The most distinctive feature of this site is a loop tyrosine on the target, a broad aromatic ring that can both pack and hydrogen-bond. The target is a bacterial response regulator, the kind of signalling protein that is switched by phosphorylation. The binder is a nanobody, which reaches its target mainly through three loops, CDR1, CDR2 and CDR3. No laboratory binding measurement enters here: structures and outcomes alike are computed.

Target sequence: MAKVLIVDDEENIRYLYSEELKADGYEVITADSGYKLLERIEKERPDIILLDIKMADYNGLDLLQDIRNKYYNLPVILCTAYDSYKSDVKTIAADSYVIKSFDLTELKKRITQALETMVPET

Starting nanobody: QVQLQESGGGLVQAGGSLRLSCAASGIISRRNAWAWYRQTPGKQRERIAIILSRYLTDYVDSVKGRFTISRDDAKNTMYLQMNSLIPEDTAVYYCNLYQYVRGTIEEFWGRGTQVTVSS

The predicted pose of the binder on its target:
Amino acid sequence: MAKVLIVDDEENIRYLYSEELKADGYEVITADSGYKLLERIEKERPDIILLDIKMADYNGLDLLQDIRNKYYNLPVILCTAYDSYKSDVKTIAADSYVIKSFDLTELKKRITQALETMVPET
Amino acid sequence: QVQLQESGGGLVQAGGSLRLSCAASGIISRRNAWAWYRQTPGKQRERIAIILSRYLTDYVDSVKGRFTISRDDAKNTMYLQMNSLIPEDTAVYYCNLYQYVRGTIEEFWGRGTQVTVSS
């Protein structure tokens, strides 16, 4: 059973995505900001992170860099309302880039793909 | 050290097609992106297409619908299929590779290949 950490400052997104993924058999934890995110990851040991780019006090691309400085292989999917970041080279540190939607079909596919190609931390 | 080699450039009539290739030597991080740039004399180099994964590409408006970027990770090779070419596409085309290694994004460039579209 894979553990998913959702990092998004929109309560409706955290709730919808959490309920949909729990229904698919995932264990789900959430964070509403980037506050002490690396400590949270170390403590909770998620198998995959869904990371919003634009949050009130945090930039998800900077958080992604922080994650990659410690966890090269931990799957991270950027999940954002904005298409404008898709050509930003900083996104190559993530495993996928998904536009937020109330239809989770694409997101669920990317989660499955990322977990199937998981590489141990080196 | 990664080195990039473009191929497939040349002279083509307007309305024609070309397929550019760029092969990388050396070991590439699995976290990478490829891009095509082009440059005409007197102008700055312009990124015209980028591919960050098989599912994530972007293009400048002037080439959308005519050019297709793709990659074959098993061969460490990127491609640019250029259709419906017009004289304004005449330029030197450069391969560009970004890779994430040890907390940084490294950037590599090819030597360029000339594409000339005659009217």

That tyrosine is Y72. Around it lie the target's R68 and Q65 on one helix, I92 and A93 on another, and D95 in a loop. Further off are K86, S87 and V89, then S96, Y97 and R110. In the starting design, CDR1 residue R31 forms a salt bridge with D95, CDR2 residues I50 and D58 meet S87 and K86, and CDR3 residue Y100 covers Y72. Each design below is made from the running best, meaning the best design so far, and replaces it only by scoring above it in predicted binding.

What happens when A33V, D58P, Y100E and G103L enter the starting design together? A33 in CDR1 only grazes the target's I92. D58 in CDR2 forms a salt bridge with K86 and packs against S87. In CDR3, Y100 hydrogen-bonds to Q65 and packs on R68, Y72, I92 and A93, while the backbone of G103 hydrogen-bonds to Q65.

Result: the design scores far below the running best. The model no longer places the binder with confidence, so no new contacts can be read. Losing the D58 charge beside K86 and the Y100 ring over Y72 may both contribute, but the four substitutions are not separated.

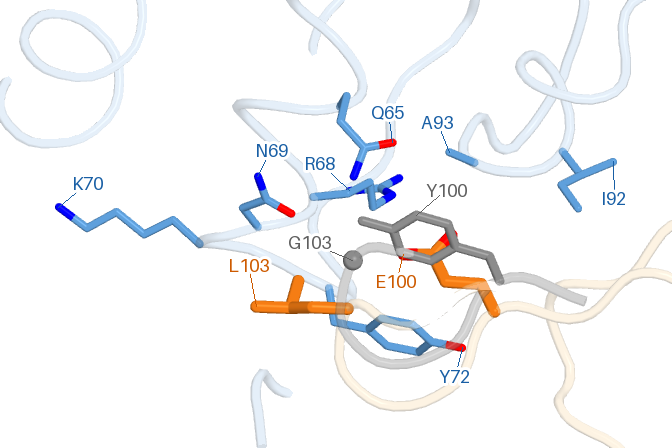
Close-up of Y100E and G103L laid onto the earlier design's pose, with the old side chains in gray, the new ones in orange and target residues including Q65, R68, Y72 and I92 in blue. Each close-up shows one of several predicted models, with close polar atoms joined by dashes; the text counts only contacts that most of the models share.

Does V101L, a slightly larger greasy side chain in CDR3, change anything? V101 has no steady contact with the target, although its neighbor Y100 does.

Result: it scores about level with the running best. L101 also finds no steady contact, and the hydrogen bond from Y100 to Q65 disappears from the model. A position that faces no target residue probably has little say in binding.

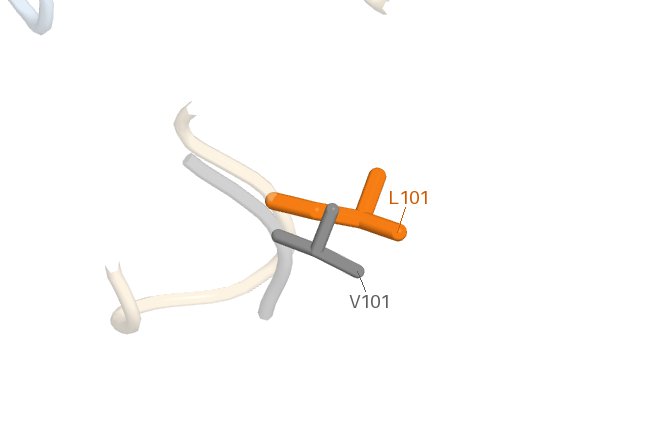
Close-up of V101L, with no target residue close enough to be drawn.

How does the interface respond to I50N, D58Q, Y98W and G103T together? I50 packs on the target's S87, next to D58 with its salt bridge to K86. Y98 packs on V89, and the backbone of G103 hydrogen-bonds to Q65.

Result: this design scores below the running best. W98 still packs on V89, but N50 and Q58 only brush S87, and T103 has no steady contact. The likely weakness is in CDR2, where a greasy side chain and a negative charge both become neutral polar ones, though the grouping leaves this unproven.

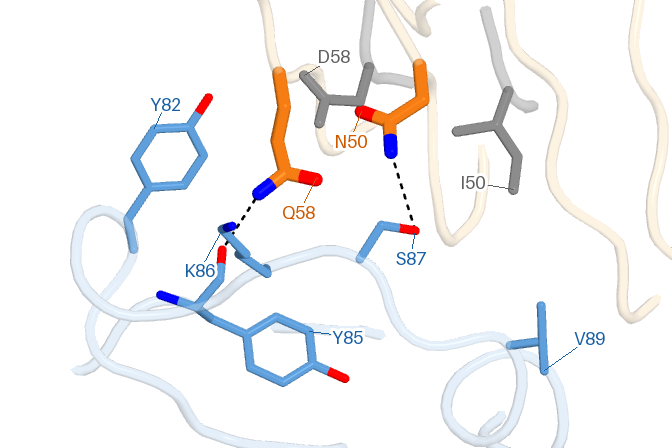
Close-up of I50N and D58Q, with target residues K86, S87 and V89 among those drawn.

Is the hydroxyl of Y100 needed? Y100F removes it and keeps the ring. Y100 uses both features, with a hydrogen bond to Q65 and packing on R68, Y72, I92 and A93.

Result: about level with the running best. F100 packs on the same four residues without the bond to Q65, and the salt bridge from R30 to D95 is also lost. The aromatic surface seems to matter more here than the hydroxyl.

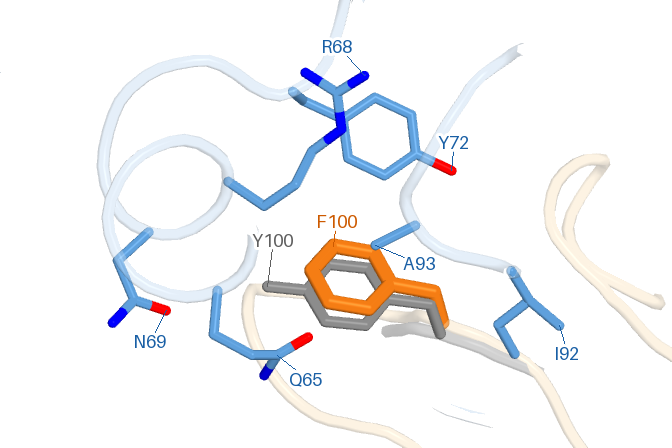
Close-up of Y100F, with target residues Q65, R68, Y72, I92 and A93 among those drawn.

What if the charge at position 58 is reversed, by D58K alone? D58 pairs with the target's K86 and packs on K86 and S87.

Result: D58K scores below the running best, and the binder has no reliable placement. Because this is the only substitution, the drop belongs to it. A lysine facing K86 would set two positive charges against each other, which probably explains the loss.

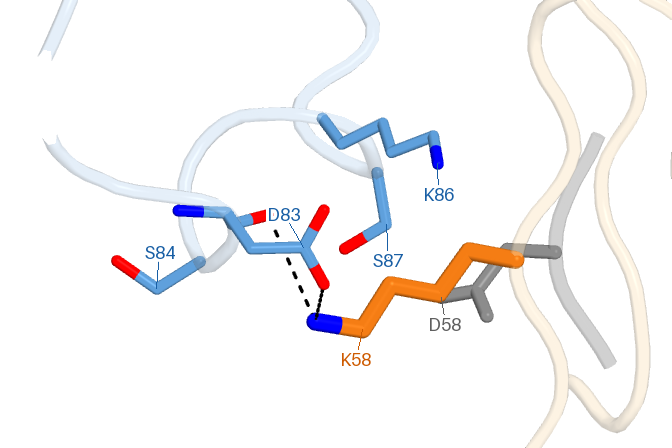
Close-up of D58K, with target residues D83, S84, K86 and S87 drawn.

Can S29N, R30A, R31E and L52E be absorbed at once? S29 hydrogen-bonds to Y72. R30 hydrogen-bonds to N73 and forms a salt bridge with D95. R31 also pairs with D95, hydrogen-bonds to the backbone of Y72 and A93 and packs on both, despite lying near the like-charged R68. L52 in CDR2 packs on I92.

Result: the design scores far below the running best, with no trustworthy placement. Two arginines that pair with D95 are gone, and E31 would bring a negative charge toward that negative residue. That is a plausible cause, but not an isolated one.

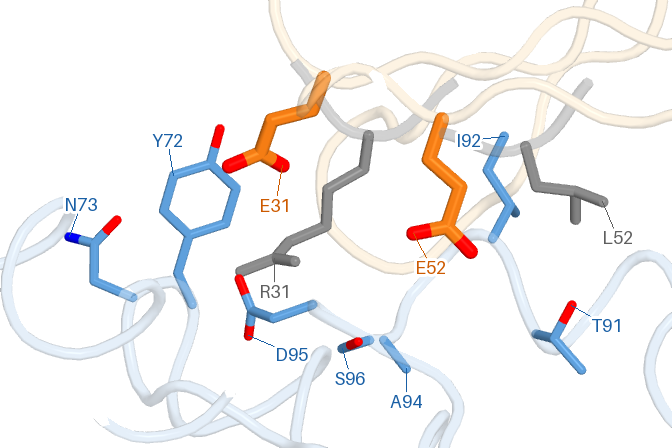
Close-up of R31E and L52E, with target residues Y72, N73, I92 and D95 among those drawn.

What does T57N do at the edge of CDR2? T57 makes only slight contact with K86.

Result: T57N scores about level with the running best. N57 touches K86 just as lightly, while Y100 loses its hydrogen bond to Q65. Exchanging one small polar side chain for another at the rim appears to matter little.

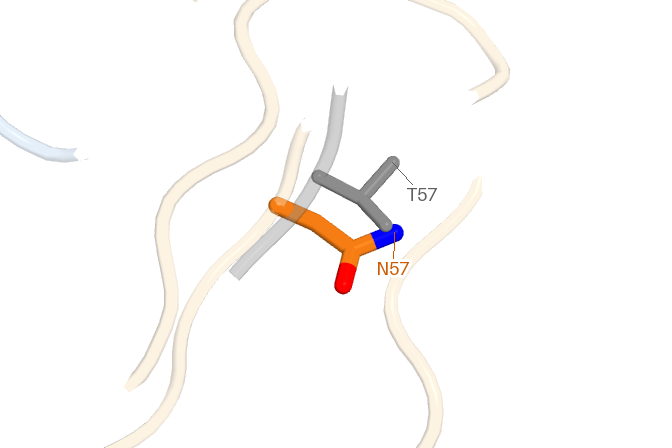
Close-up of T57N, with no target residue close enough to be drawn.

What follows from L52R, R54E, Y55D and Y100F in combination? L52 packs on I92, R54 has no steady contact, and Y55 packs on the target's R110. Y100 hydrogen-bonds to Q65 and packs on R68, Y72, I92 and A93.

Result: this design scores above the running best and takes its place, so all four substitutions are carried forward. R52 keeps the packing on I92 and adds a hydrogen bond to T91. D55 forms a salt bridge with R110, though it also lies near the like-charged E106. E54 has no steady contact, and F100 keeps its packing and gains a backbone hydrogen bond to Y72. The salt bridge from R30 to D95 is lost. Y100F alone came out level earlier, so the gain more likely involves the CDR2 changes, perhaps through the new charge pair at R110.

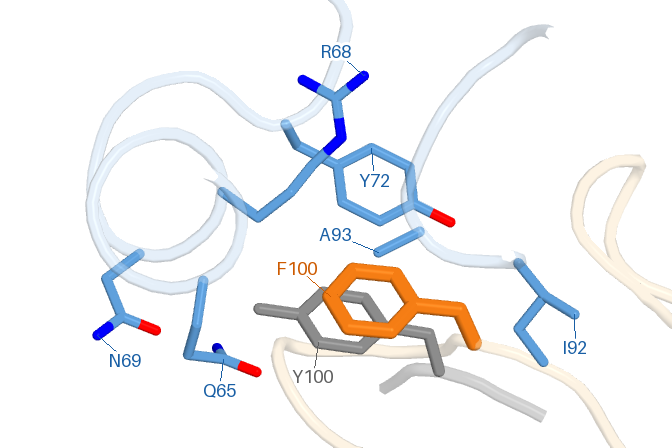
Close-up of Y100F, with target residues Q65, R68, Y72, I92 and A93 among those drawn.

With that design as the running best, what do R31L, R52T, L56A and D58L do? R31 still pairs with D95, R52 bonds to T91 and packs on I92, L56 packs on Y97, and D58 packs on K86 and S87.

Result: far below the running best, again without a dependable placement. L31 cannot pair with D95, nor L58 offer a negative charge to K86, so lost charge is a reasonable suspect among four joint changes.

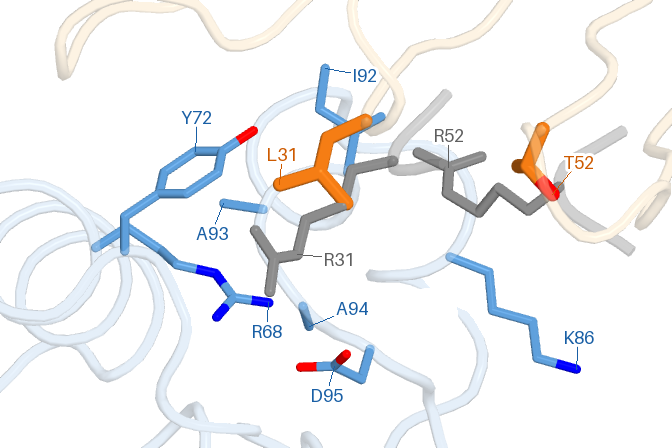
Close-up of R31L and R52T, with target residues R68, Y72, I92 and D95 among those drawn.

Does V101L behave differently in this new setting? V101 now lightly touches Y72.

Result: it again scores about level with the running best. L101 has the same light touch, consistent with a position that contributes little whichever greasy side chain it carries.

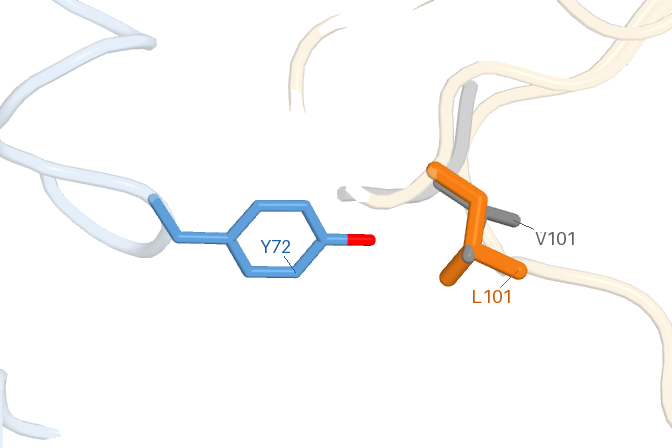
Close-up of V101L, with target residue Y72 drawn.

Can aromatic side chains take over, with R31Y, Y98W, R102V and G103H? R31 contacts R68, Y72, A93 and D95, the last by a salt bridge. Y98 packs on V89, R102 grazes Y72, and the backbone of G103 hydrogen-bonds to Q65.

Result: the design scores far below the running best, even though many contacts form. Y31 hydrogen-bonds to R68 and D95 and packs broadly, W98 stays on V89, V102 grazes N69, and H103 packs on N69 and bonds to it through its backbone. R30 regains its salt bridge with D95. Meanwhile R47, I50 and R52 lose contacts with S87 and I92. Those losses in and beside CDR2 may outweigh the gains, but the contacts do not settle it.

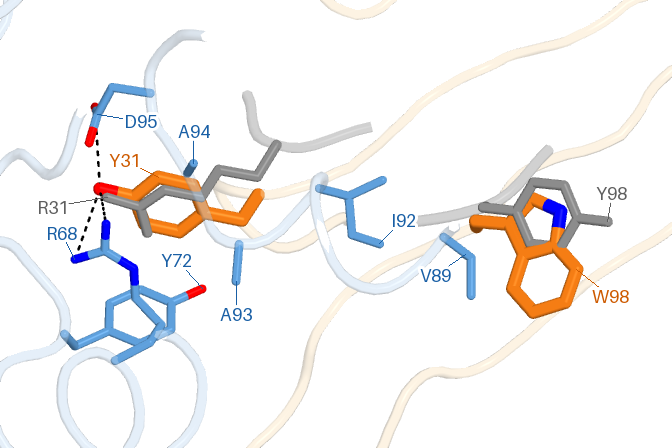
Close-up of R31Y and Y98W, with target residues R68, Y72, V89 and D95 among those drawn.

How much depends on S29, tested by S29P? In the running best, S29 only grazes Y72.

Result: S29P scores about level. P29 has no steady contact, and R30 forms a salt bridge with D95. So slight a contact probably had little to lose.

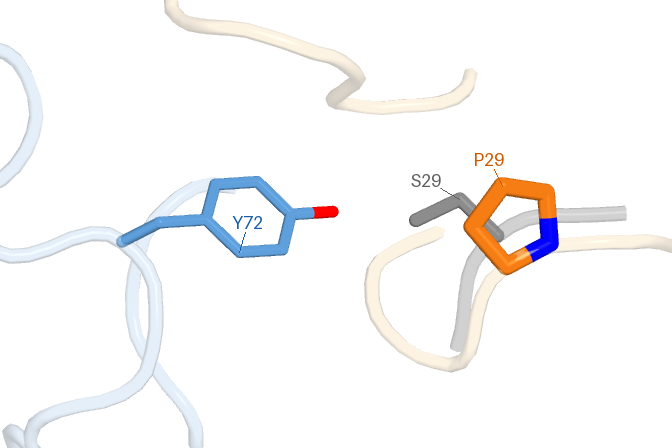
Close-up of S29P, with target residue Y72 drawn.

What becomes of R52E, D55R, D58G and I105V together? R52 bonds to T91 and packs on I92, D55 pairs with R110, D58 packs on K86 and S87, and I105 in CDR3 packs on V89 and I92.

Result: the design scores far below the running best, and its pose is too uncertain to read. R55 would face R110 with a matching positive charge, a likely problem, though the other three changes may share the blame.

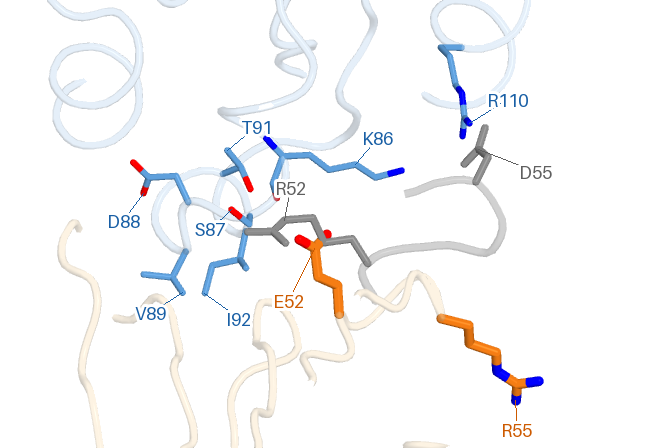
Close-up of R52E and D55R, with target residues K86, T91, I92 and R110 among those drawn.

And S29G, A33D, L56I and D58R? S29 and A33 barely reach Y72 and I92, L56 packs on Y97, and D58 packs on K86 and S87.

Result: far below the running best, with no confident placement. R58 would put a positive charge beside K86, as K58 did, which makes repulsion a fair guess.

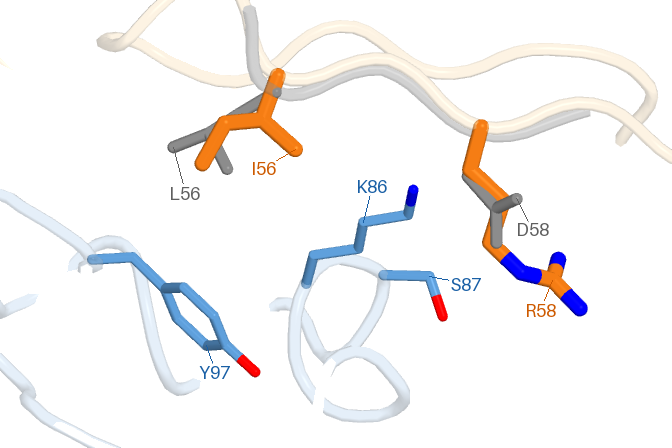
Close-up of L56I and D58R laid onto the earlier design's pose, with target residues K86, S87 and Y97 drawn.

What does I50S show by itself? I50 packs on S87.

Result: this single substitution scores far below the running best. S50 has no steady contact, and D58 loses its packing on S87, although R47 gains a hydrogen bond there. The small polar serine probably gives up greasy surface that this spot relies on.

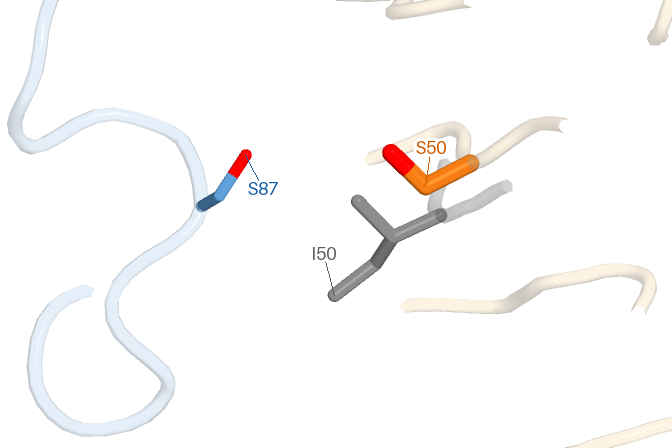
Close-up of I50S, with target residue S87 drawn.

Do R30Q, R31Y, D58W and F100Y work as a set? R30 hydrogen-bonds to N73, R31 pairs with D95, D58 packs on K86 and S87, and F100 packs on R68, Y72, I92 and A93.

Result: the set scores below the running best. Q30 only brushes Y72 and N73. Y31 hydrogen-bonds to R68 and D95, W58 keeps S87 but not K86, and Y100 packs on Q65, R68 and A93. I50 loses S87, and D55 loses R110. Swapping charged side chains for neutral ones at 31 and 58 may be costly, but no one change can be singled out.

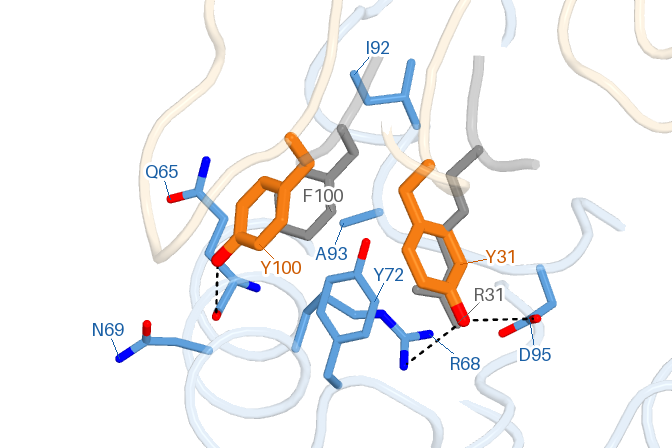
Close-up of R31Y and F100Y, with target residues Q65, R68, Y72 and D95 among those drawn.

Is the arginine at 52 worth keeping, or does R52N serve as well? R52 hydrogen-bonds to T91 and packs on I92.

Result: R52N scores above the running best and replaces it. N52 itself has no steady contact, and D55 loses its salt bridge with R110. E54, however, now packs on S96 and hydrogen-bonds to it and to the backbone of Y97. The benefit may therefore be indirect, with a smaller, uncharged side chain at 52 leaving E54 better engaged.

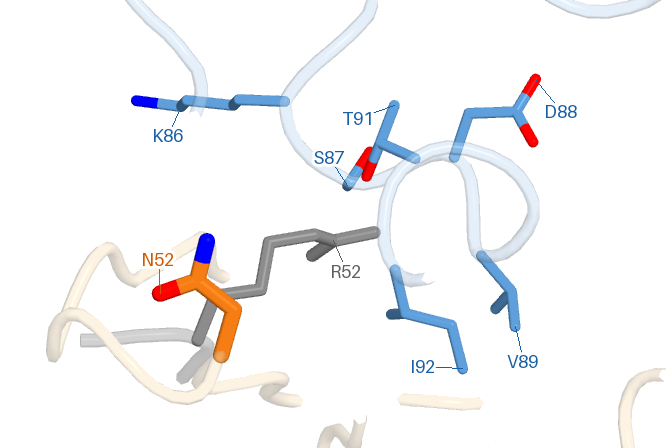
Close-up of R52N, with target residues K86, T91 and I92 among those drawn.

Which design stands at the end? It is the last one, which carries L52N, R54E, Y55D and Y100F relative to the start and scores far above it. Its modelled interface is only moderately confident, and there E54 also forms a salt bridge with R110.

Final nanobody: QVQLQESGGGLVQAGGSLRLSCAASGIISRRNAWAWYRQTPGKQRERIAIINSEDLTDYVDSVKGRFTISRDDAKNTMYLQMNSLIPEDTAVYYCNLYQFVRGTIEEFWGRGTQVTVSS

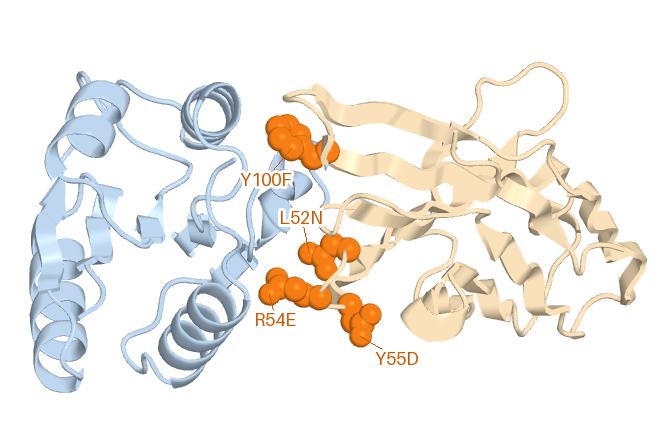
The whole final complex, with the target in pale blue, the binder in pale orange and the side chains that differ from the start as orange spheres.

What, then, does this target want from a binder? The predictions favor a greasy side chain at 50 against S87, where serine alone is very costly. They favor a negative charge at 58 near K86: lysine alone lowers the score, and every other replacement sits in a losing group. They favor an aromatic ring at 100 over Y72, with or without its hydroxyl. Arginine at 31 suits D95, and its replacements by E, L and Y all lose, though never tested alone. Acidic residues at 54 and 55 suit the region around R110 and S96, but they arrived together. At 52, asparagine is favored over arginine in the later design. Y98, G103, L56 and I105 are best kept, on weaker evidence, since each changes only within losing groups. Positions 29, 57 and 101 tolerate the single changes tried. What to avoid is added positive charge facing K86 or, more tentatively, R110, and a polar side chain at 50.